Student: One feature of this surface stands out to me: a tryptophan on a loop, a broad aromatic face that a binder could cover. The target is a gamma-glutamylcyclotransferase AIG2-like domain-containing protein from Gammaproteobacteria, and the starting binder is a small helical protein of 71 residues.
Target sequence: MTQSRPRHYFAYGSNLHPLRLGRRTPSCRLLGVAELAGYHLRFHKRSDADGSAKCNILPTDELRHTVMGAVYQLDAQDRPVLDRIEGLGPGGYERRTAEVVLAGQRTPVFFYAALETHIDAWLTPFTWYRDLVWYGAAWHGFPASYVERIRRVAARADPDPARSAEQQALFQAMQVWRPEHGYV
Starting binder: SKEEAEKLAEFLKKEFKELIEESRKTGKIDEKEYERYKELFFEYKQTGGQDPELFELAQELNKLYKKLKAQ

Computed backbone of the complex, before any changes:
């Protein structure tokens, strides 16, 4: 019963900023930042809902390649909610586990990685999606060169004006958001 | 000119996929070449084209574009 289901979520994409993740899984609490060695951040996971590219964490053969992420604790009841939102399986992600170093401690985490069937190198992220990832990374204080690489990713305008407006409003809310307890 | 270079870059972004897909379908490139060109163009997009390696890649893509269009 002491299982191997980590409670700690490693967010590396649009769920980096606490405001967005908190609206989706209200139990989340930010524990800090960490990195996974042996992976590249890529914008190539196909969204069947809108045809754009979303983030993926792609394994590489080189440990010097890293992806930075935010580690969140979730209550057990929110893990299935997050799985559903991410479209585990049919939506093209699978859950993986790894260990990260968080505040000097080896910490098991889970994260979502794209199924190969949902990797499409031709797709381009929407500008609002890239900007959520970019600002989330900046907000957590990731290295400037890492943040700049995200900012430079080619992106395209979302043809749905209502969705664009909604995401722009979220982006603006993030810029003034403050944690309730000052931990963050 | 700078303006002409910018128009070429936008043209490649909009039409490169279709050109490569048609070239694959008609046998002008094989599956290995197709996957290589797709990956190179993907890397160009992921880094925004400011890496010196990607400048050479853009030149290679432009040459490929001209070669395939001429046929």
């Amino acid at each position: 019963m002491t299982q191997s289901r980590p409670r700690h979520y490693f967010a590396y994409g649009s769920n980096l900023h606490p405001l967005r993740l908190g609206r989706r899984t209200p139990s989340c609490r930010l524990l800090g930042v960490a990195e996974l060695a042996g992976y590249h951040l890529r914008f190539h996971k196909r969204s069947d809902a809108d045809g754009s590219a979303k983030c993926n964490i792609l394994p590489t053969d080189e440990l010097r390649h890293t992806v930075m992420g935010a580690v969140y604790q979730l209550d057990a009841q929110d893990r299935p909610v997050l799985d559903r939102i991410e479209g585990l399986g049919p939506g093209g992600y699978e859950r993986r586990t790894a260990e990260v170093v968080l505040a000097g401690q080896r910490t098991p985490v889970f994260f979502y990685a794209a199924l190969e069937t949902h990797i499409d190198a031709w797709l381009t992220p929407f500008t609002w999606y890239r900007d959520l990832v970019w600002y989330g990374a900046a907000w957590h204080g990731f290295p400037a060169s890492y943040v700049e690489r995200i900012r430079r990713v080619a992106a395209r305008a979302d043809p749905d004006p209502a969705r664009s407006a909604e995401q722009q409003a979220l982006f603006q809310a993030m810029q003034v958001w403050r944690p309730e307890h000052g931990y963050v | 000119s700078k303006e002409e270079a910018e128009k070429l870059a936008e043209f490649l972004k909009k039409e490169f996929k279709e050109l490569i897909e048609e070239s694959r379908k008609t046998g002008k490139i094989d599956e290995k070449e197709y996957e290589r060109y797709k990956e190179l163009f993907f890397e160009y997009k992921q880094t925004g084209g400011q890496d010196p390696e990607l400048f050479e890649l853009a030149q290679e893509l432009n040459k490929l574009y001209k070669k395939l269009k001429a046929q």
What surrounds that tryptophan?

Tutor: It is the target's Trp122, in a loop running from Asp120 to Thr124. On one side lies a strand with the target's Leu41, Arg42, Phe43 and His44; on the other are Arg152 and the loop from Val153 to Ala155. The binder's first two helices cover Trp122 with Phe16, Lys17, Ile20, Tyr34, Lys38 and Phe41. Keep in mind that a structure prediction model supplies both the poses and the verdicts below, and no experiment has confirmed any of them.

Student: Take p.Lys17Gly + p.Phe42Met first. Lys17 is on the binder's helix 1 and Phe42 on helix 2. How does the mutant fare?

Tutor: It is a far poorer predicted binder than the starting design, which remains the incumbent. In the incumbent, the binder's Lys17 lies against Trp122, while its Phe42 packs against the target's Arg42, His44 and Ala121. The mutant has no pose reliable enough to read new contacts from. Glycine removes a whole side chain and methionine removes an aromatic ring, so either loss could matter; this pair cannot say which.

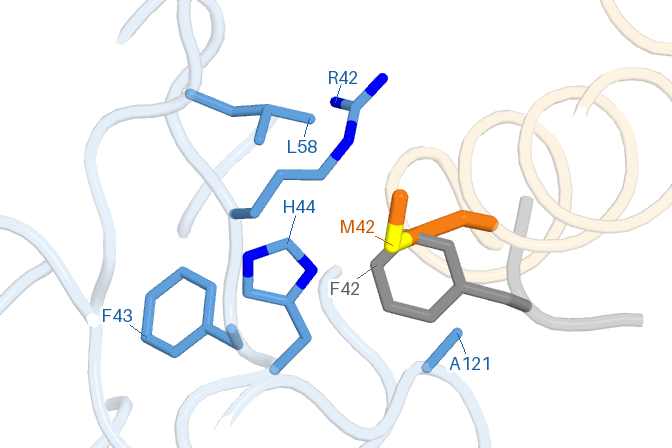
Close-up of p.Phe42Met, with the old side chain gray, the new one orange, and the target's Arg42, Phe43, His44, Leu58 and Ala121 blue. These views use one predicted model apiece and draw its polar contacts as dashes; only those that persist from model to model count as bonds in the text.

Student: Next is p.Ile20Val, a single swap on helix 1. Does trimming that side chain help or hurt?

Tutor: This mutant is a better predicted binder, so Val20 is carried forward in the new incumbent. Both the old isoleucine and the new valine pack on the target's Trp122. Elsewhere, the binder's Gln46 gains a hydrogen bond to the backbone of the target's Leu41. Valine is smaller but still hydrophobic, which suits an aromatic neighbor, though the contacts do not really explain the gain.

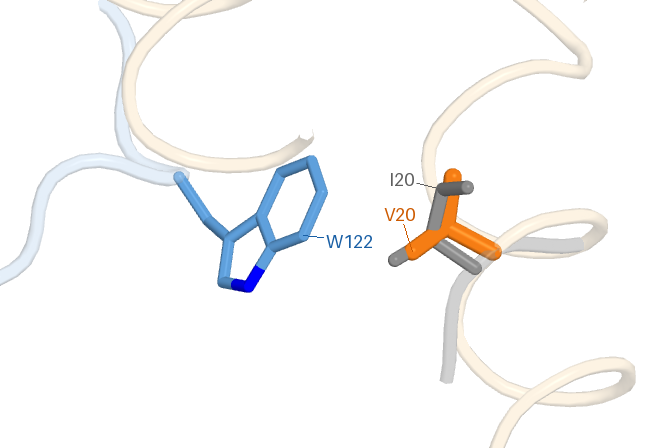
Close-up of p.Ile20Val beside the target's Trp122.

Student: Now two neighbors on helix 2 change together: p.Phe41Ala + p.Phe42Tyr. One loses its ring and the other gains a hydroxyl. What happens?

Tutor: The prediction turns far poorer, and the incumbent stays. Before the swaps, the binder's Phe41 covers Trp122, and its Phe42 packs on the target's Arg42, His44 and Ala121. Afterwards, the model settles on no trustworthy pose. Alanine is probably too small to replace the ring over Trp122, but Tyr42 changes at the same time, so the blame stays shared.

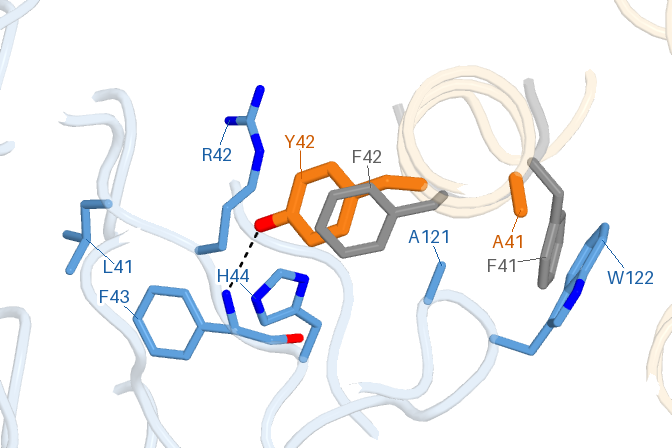
Close-up of p.Phe41Ala + p.Phe42Tyr, with the target's Leu41, Arg42, Phe43, His44, Ala121 and Trp122.

Student: What about p.Phe42Met on its own, now with Val20 in place?

Tutor: Alone, it still makes a far poorer predicted binder, and the incumbent is unchanged. Phe42's packing on the target's Arg42, His44 and Ala121 has no dependable replacement, because the mutant's pose is uncertain. Methionine is hydrophobic but not aromatic, so the ring itself seems to matter here. This swap is damaging without any help from Lys17Gly, whose own effect remains unknown.

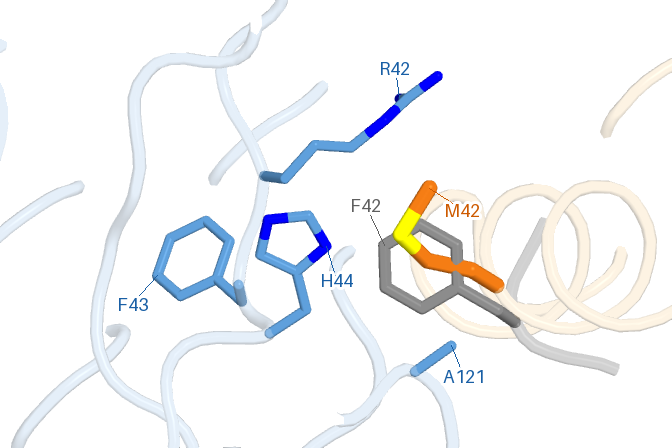
Close-up of p.Phe42Met with the target's Arg42, Phe43, His44 and Ala121.

Student: Moving to the end of helix 2 and the loop after it: p.Lys45Ile + p.Gly48Trp?

Tutor: That is a far poorer predicted binder, so neither swap is kept. In the incumbent, Lys45's side chain hydrogen-bonds to the backbone of the target's Ala121, Trp122 and Leu123, and to Thr124. Its own backbone pairs with that of Ala154, which it also packs against. Gly48 makes a backbone hydrogen bond with the target's Arg152. No reliable pose shows what replaces these. Isoleucine cannot hydrogen-bond through its side chain, and tryptophan is far bulkier than glycine, so both are suspects.

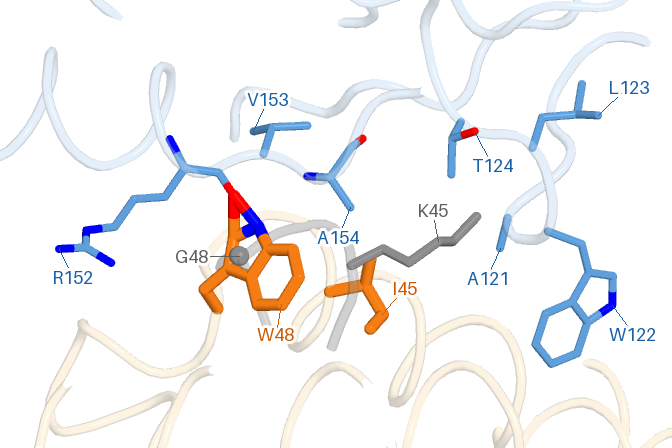
Close-up of p.Lys45Ile + p.Gly48Trp, with the target's Ala121, Trp122, Leu123, Thr124, Arg152, Val153 and Ala154.

Student: Then separate them. Is p.Gly48Trp tolerated by itself?

Tutor: No, the single mutant is also a far poorer predicted binder, and glycine stays. Gly48's backbone hydrogen bond with the target's Arg152 is no longer seen in any pose worth trusting. The likely reason is size: the loop runs close to the target, and tryptophan is the largest side chain. This swap is enough to spoil the prediction, which leaves Lys45Ile untested on its own.

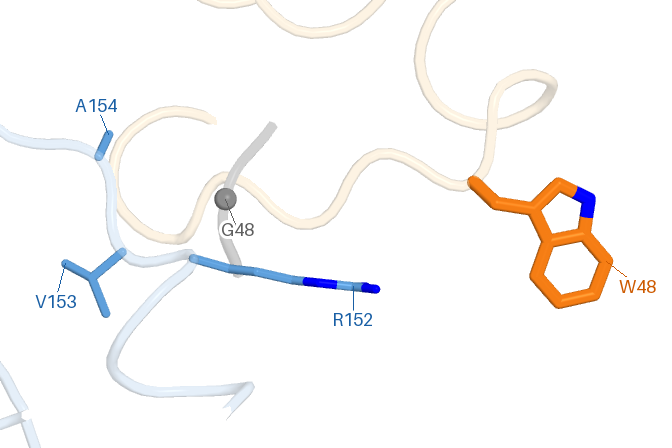
Close-up of p.Gly48Trp, laid onto the earlier design's pose, with the target's Arg152, Val153 and Ala154.

Student: Perhaps a smaller residue fits at that loop position. How about p.Lys17Trp + p.Gly48Asp?

Tutor: This mutant, too, is a far poorer predicted binder, and the incumbent holds. Lys17 had packed on Trp122, and Gly48 had its backbone bond to the target's Arg152; neither new residue is placed with confidence. Aspartate's charge might have been expected to suit Arg152, yet the prediction shows no benefit. With both positions changed, the contacts cannot say which swap does the harm.

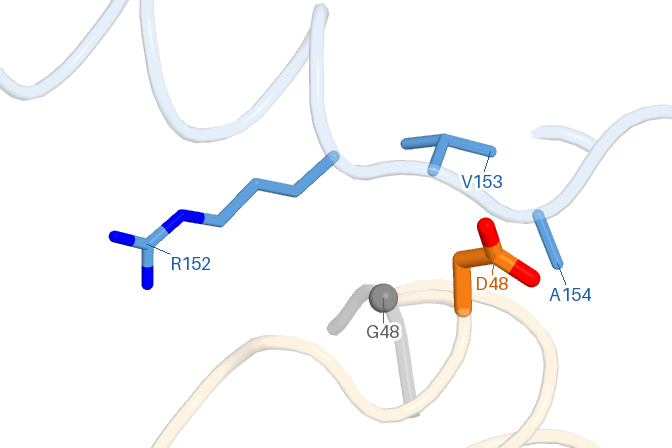
Close-up of p.Gly48Asp, laid onto the earlier design's pose, with the target's Arg152, Val153 and Ala154.

Student: Back to the aromatic pair, this time keeping both rings: p.Phe41Tyr + p.Phe42Tyr?

Tutor: Even so, it is a far poorer predicted binder, and both phenylalanines stay. Here the contacts can be read. Tyr41 still packs on Trp122. Tyr42 still packs on the target's Arg42 and Ala121, and adds a hydrogen bond to the backbone of Phe43, but gives up His44. Around them, the binder's Tyr34 no longer packs on Trp122, and Gln46 loses its contacts with the target's Arg42 and Phe43. The added polarity may disturb these neighbors, though the pair doesn't reveal which tyrosine is responsible.

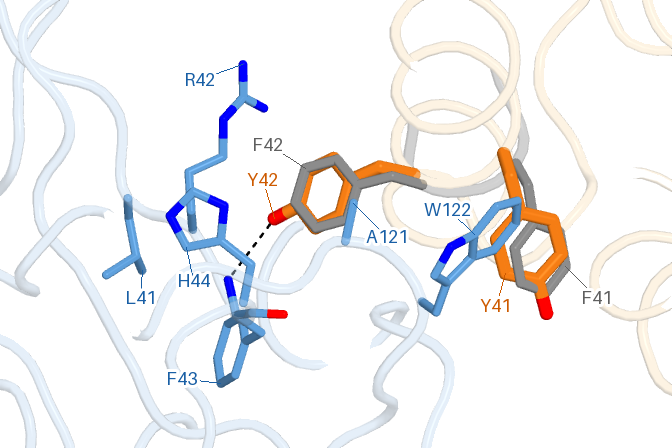
Close-up of p.Phe41Tyr + p.Phe42Tyr, with the target's Leu41, Arg42, Phe43, His44, Ala121 and Trp122.

Student: Next, p.Lys17Ile + p.Lys45Pro removes a positive charge from each of the first two helices. What is the verdict?

Tutor: A far poorer predicted binder, with the incumbent retained. Ile17 finds no lasting contact with the target. Pro45 packs on Ala121 and Trp122, but Lys45's hydrogen bonds to the loop and to Ala154 are gone. The whole pose shifts: the binder's Leu12 and Lys13 now meet Trp122, while Phe16 and Val20 leave it. Proline cannot supply lysine's charged, hydrogen-bonding side chain, which probably contributes, but Lys17Ile changes too.

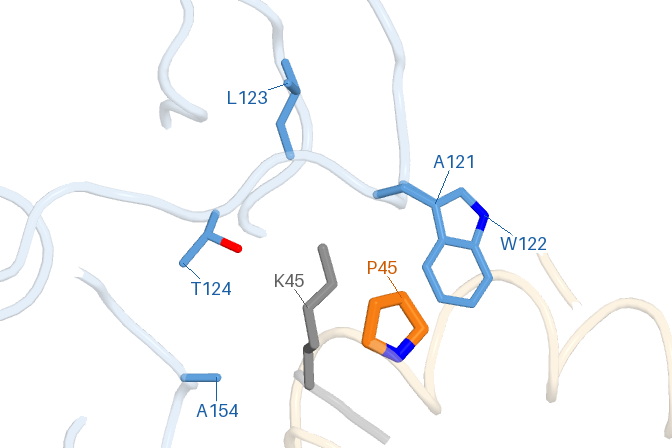
Close-up of p.Lys45Pro with the target's Ala121, Trp122, Leu123, Thr124 and Ala154.

Student: Suppose the charge at 45 is kept: p.Phe42Gln + p.Lys45Arg?

Tutor: The mutant remains a far poorer predicted binder, so both swaps are dropped. Phe42's packing on the target's strand and Lys45's bonds to the loop have no confident successors. Glutamine is polar and has no ring, a poor match for what Phe42 does. Arginine keeps the charge but is larger, and whether it would be accepted alone is unknown.

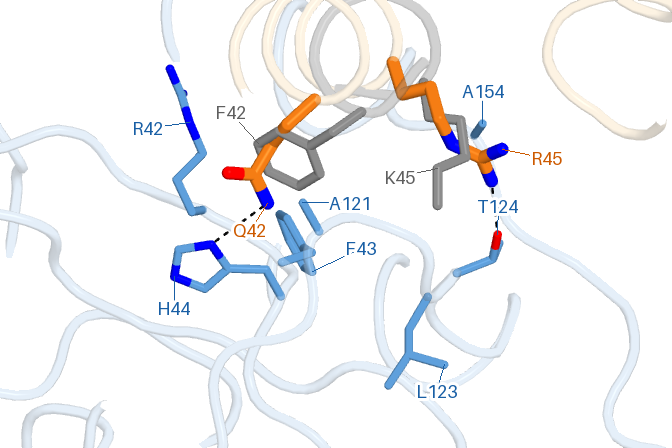
Close-up of p.Phe42Gln + p.Lys45Arg, with the target's Arg42, Phe43, His44, Ala121, Leu123, Thr124 and Ala154.

Student: Now p.Thr47Glu + p.Gln50Met, at the end of helix 2 and in the following loop?

Tutor: This one is a far better predicted binder, and both swaps enter the new incumbent. Thr47 had only a marginal contact with the target's Arg152; Glu47 forms a salt bridge with it. Gln50 had no steady contact, whereas Met50 packs on Ala154. Helix 3 also joins in, as the binder's Ala58 and Leu61 reach Trp122, while Lys17 and Val20 let go of it. Opposite charges and a hydrophobic contact plausibly help, but the swaps came together and the credit is joint.

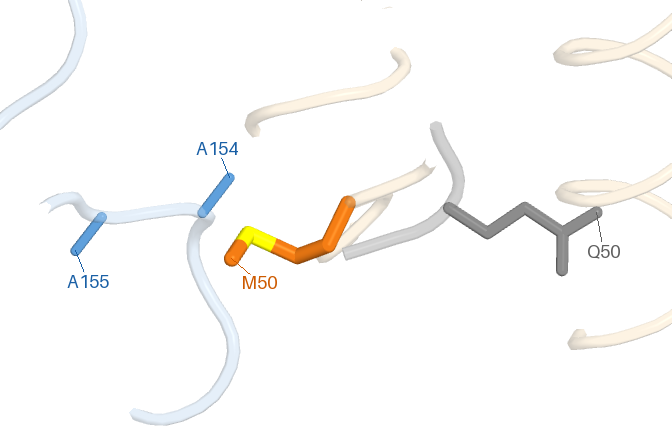
Close-up of p.Gln50Met, the old binder laid onto the new pose, with the target's Ala154 and Ala155.

Student: From there, p.Met50Arg + p.Asn62Asp puts charges in the loop and on helix 3. Any good?

Tutor: It is a poorer predicted binder, and Met50 and Asn62 are kept. Arg50 gives up the packing on Ala154. It gains a hydrogen bond to the backbone of the target's Arg152 but sits near Arg130, which carries the same charge. Asp62 packs on Trp122 just as Asn62 did. Repulsion between the arginines is a reasonable suspicion, not an isolated cause.

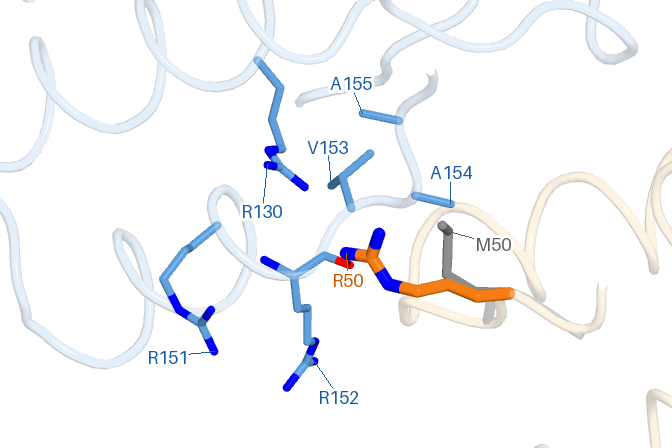
Close-up of p.Met50Arg with the target's Arg130, Arg151, Arg152, Val153, Ala154 and Ala155.

Student: And p.Phe42Tyr + p.Asn62Lys, on helices 2 and 3?

Tutor: Here the mutant is a better predicted binder and becomes the incumbent. Tyr42 keeps packing on the target's Arg42 and Ala121, and hydrogen-bonds to Arg42 and to the backbone of Phe43, though it gives up packing on Phe43 and His44. Lys62 still packs on Trp122 and adds a salt bridge with Asp120. There are costs: the binder's Glu43 loses its salt bridge with the target's Arg42, and Gln46 its bond to Phe43. Lysine's charge suits Asp120, but the gain belongs to the pair.

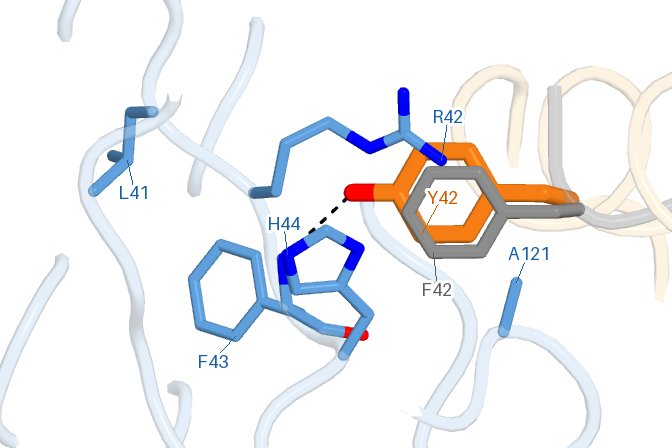
Close-up of p.Phe42Tyr with the target's Leu41, Arg42, Phe43, His44 and Ala121.

Student: Does p.Lys38Gln + p.Glu47Leu, both on helix 2, change much?

Tutor: Hardly: the mutant is about as good a predicted binder as the incumbent, which therefore stays. Gln38 packs on Ala121 and Trp122 as Lys38 did. Leu47 loses the salt bridge and hardly meets Arg152, and Gly48's backbone bond to Arg152 disappears as well. That salt bridge may therefore matter less than it looks, unless Gln38 offsets its loss.

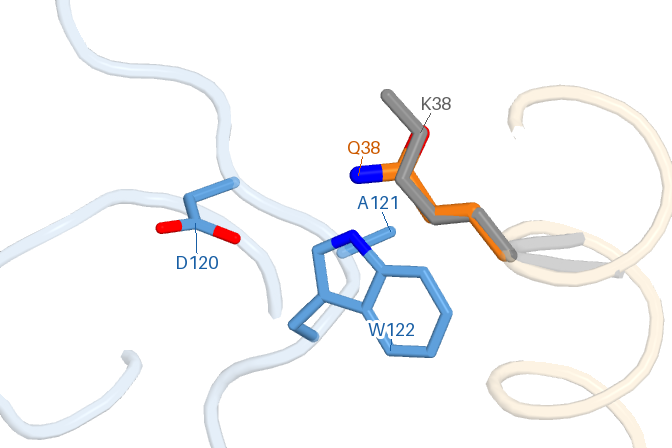
Close-up of p.Lys38Gln with the target's Asp120, Ala121 and Trp122.

Student: What of p.Tyr34Ser + p.Lys45Asp, also on helix 2?

Tutor: It is a far poorer predicted binder, and neither swap is adopted. Tyr34 packs on and hydrogen-bonds to Trp122, and Lys45 bonds to the backbone of the loop around it. No firm pose shows Ser34 or Asp45 taking over. Serine lacks the ring and aspartate reverses the charge, so each is a plausible culprit.

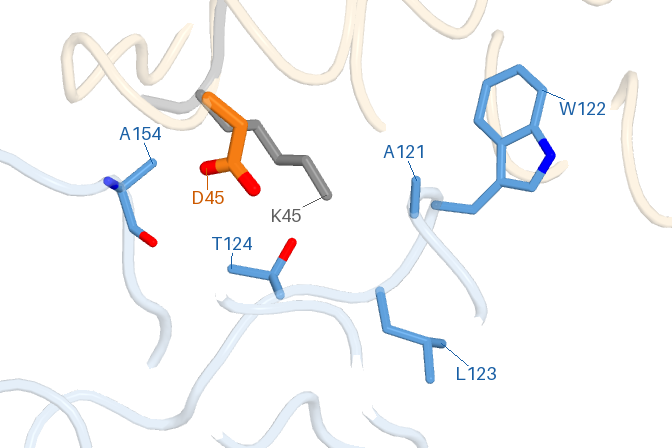
Close-up of p.Lys45Asp, laid onto the earlier design's pose, with the target's Ala121, Trp122, Leu123, Thr124 and Ala154.

Student: So which design stands at the end?

Tutor: The incumbent carrying p.Ile20Val + p.Phe42Tyr + p.Thr47Glu + p.Gln50Met + p.Asn62Lys, a far better predicted binder than the start.
Final binder: SKEEAEKLAEFLKKEFKELVEESRKTGKIDEKEYERYKELFYEYKQEGGMDPELFELAQELKKLYKKLKAQ

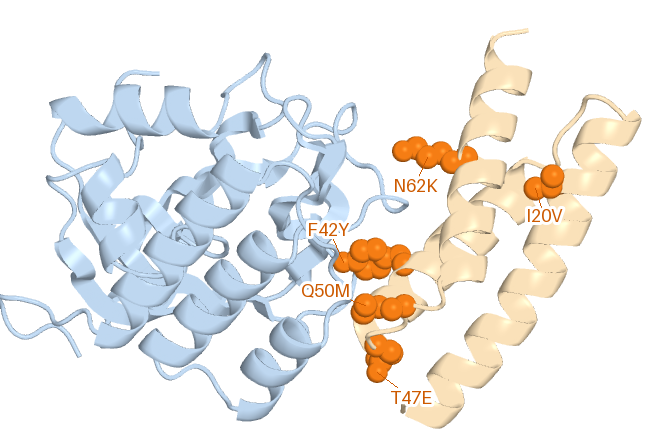
The whole final complex, with the target pale blue, the binder pale orange, and the side chains that differ from the start shown as orange spheres.

Student: What, then, does this target want from a binder?

Tutor: Above all, the predictions favor covering Trp122 with aromatic and hydrophobic side chains: Phe16, Tyr34 and Phe41, joined by Ala58 and Leu61 from helix 3. Position 42 wants an aromatic ring against the target's Arg42 and Ala121. Methionine fails there even alone, while tyrosine succeeds only in the later background, beside Lys62. Phe41 is best left alone, although its replacements were only tried alongside Tyr42.

Keep lysine at 45 for the loop's backbone; every substitute tried fails, though always with a partner swap. Keep glycine at 48, where tryptophan alone is ruinous and aspartate fares no better in a pair. Near Ala154, hydrophobic Met50 looks preferable to arginine, with the target's own arginines close by. Positive charge at 62 suits Asp120, and negative charge at 47 can meet Arg152, though leucine there costs little in its one pairing. Position 17 remains unresolved, since it never changed alone.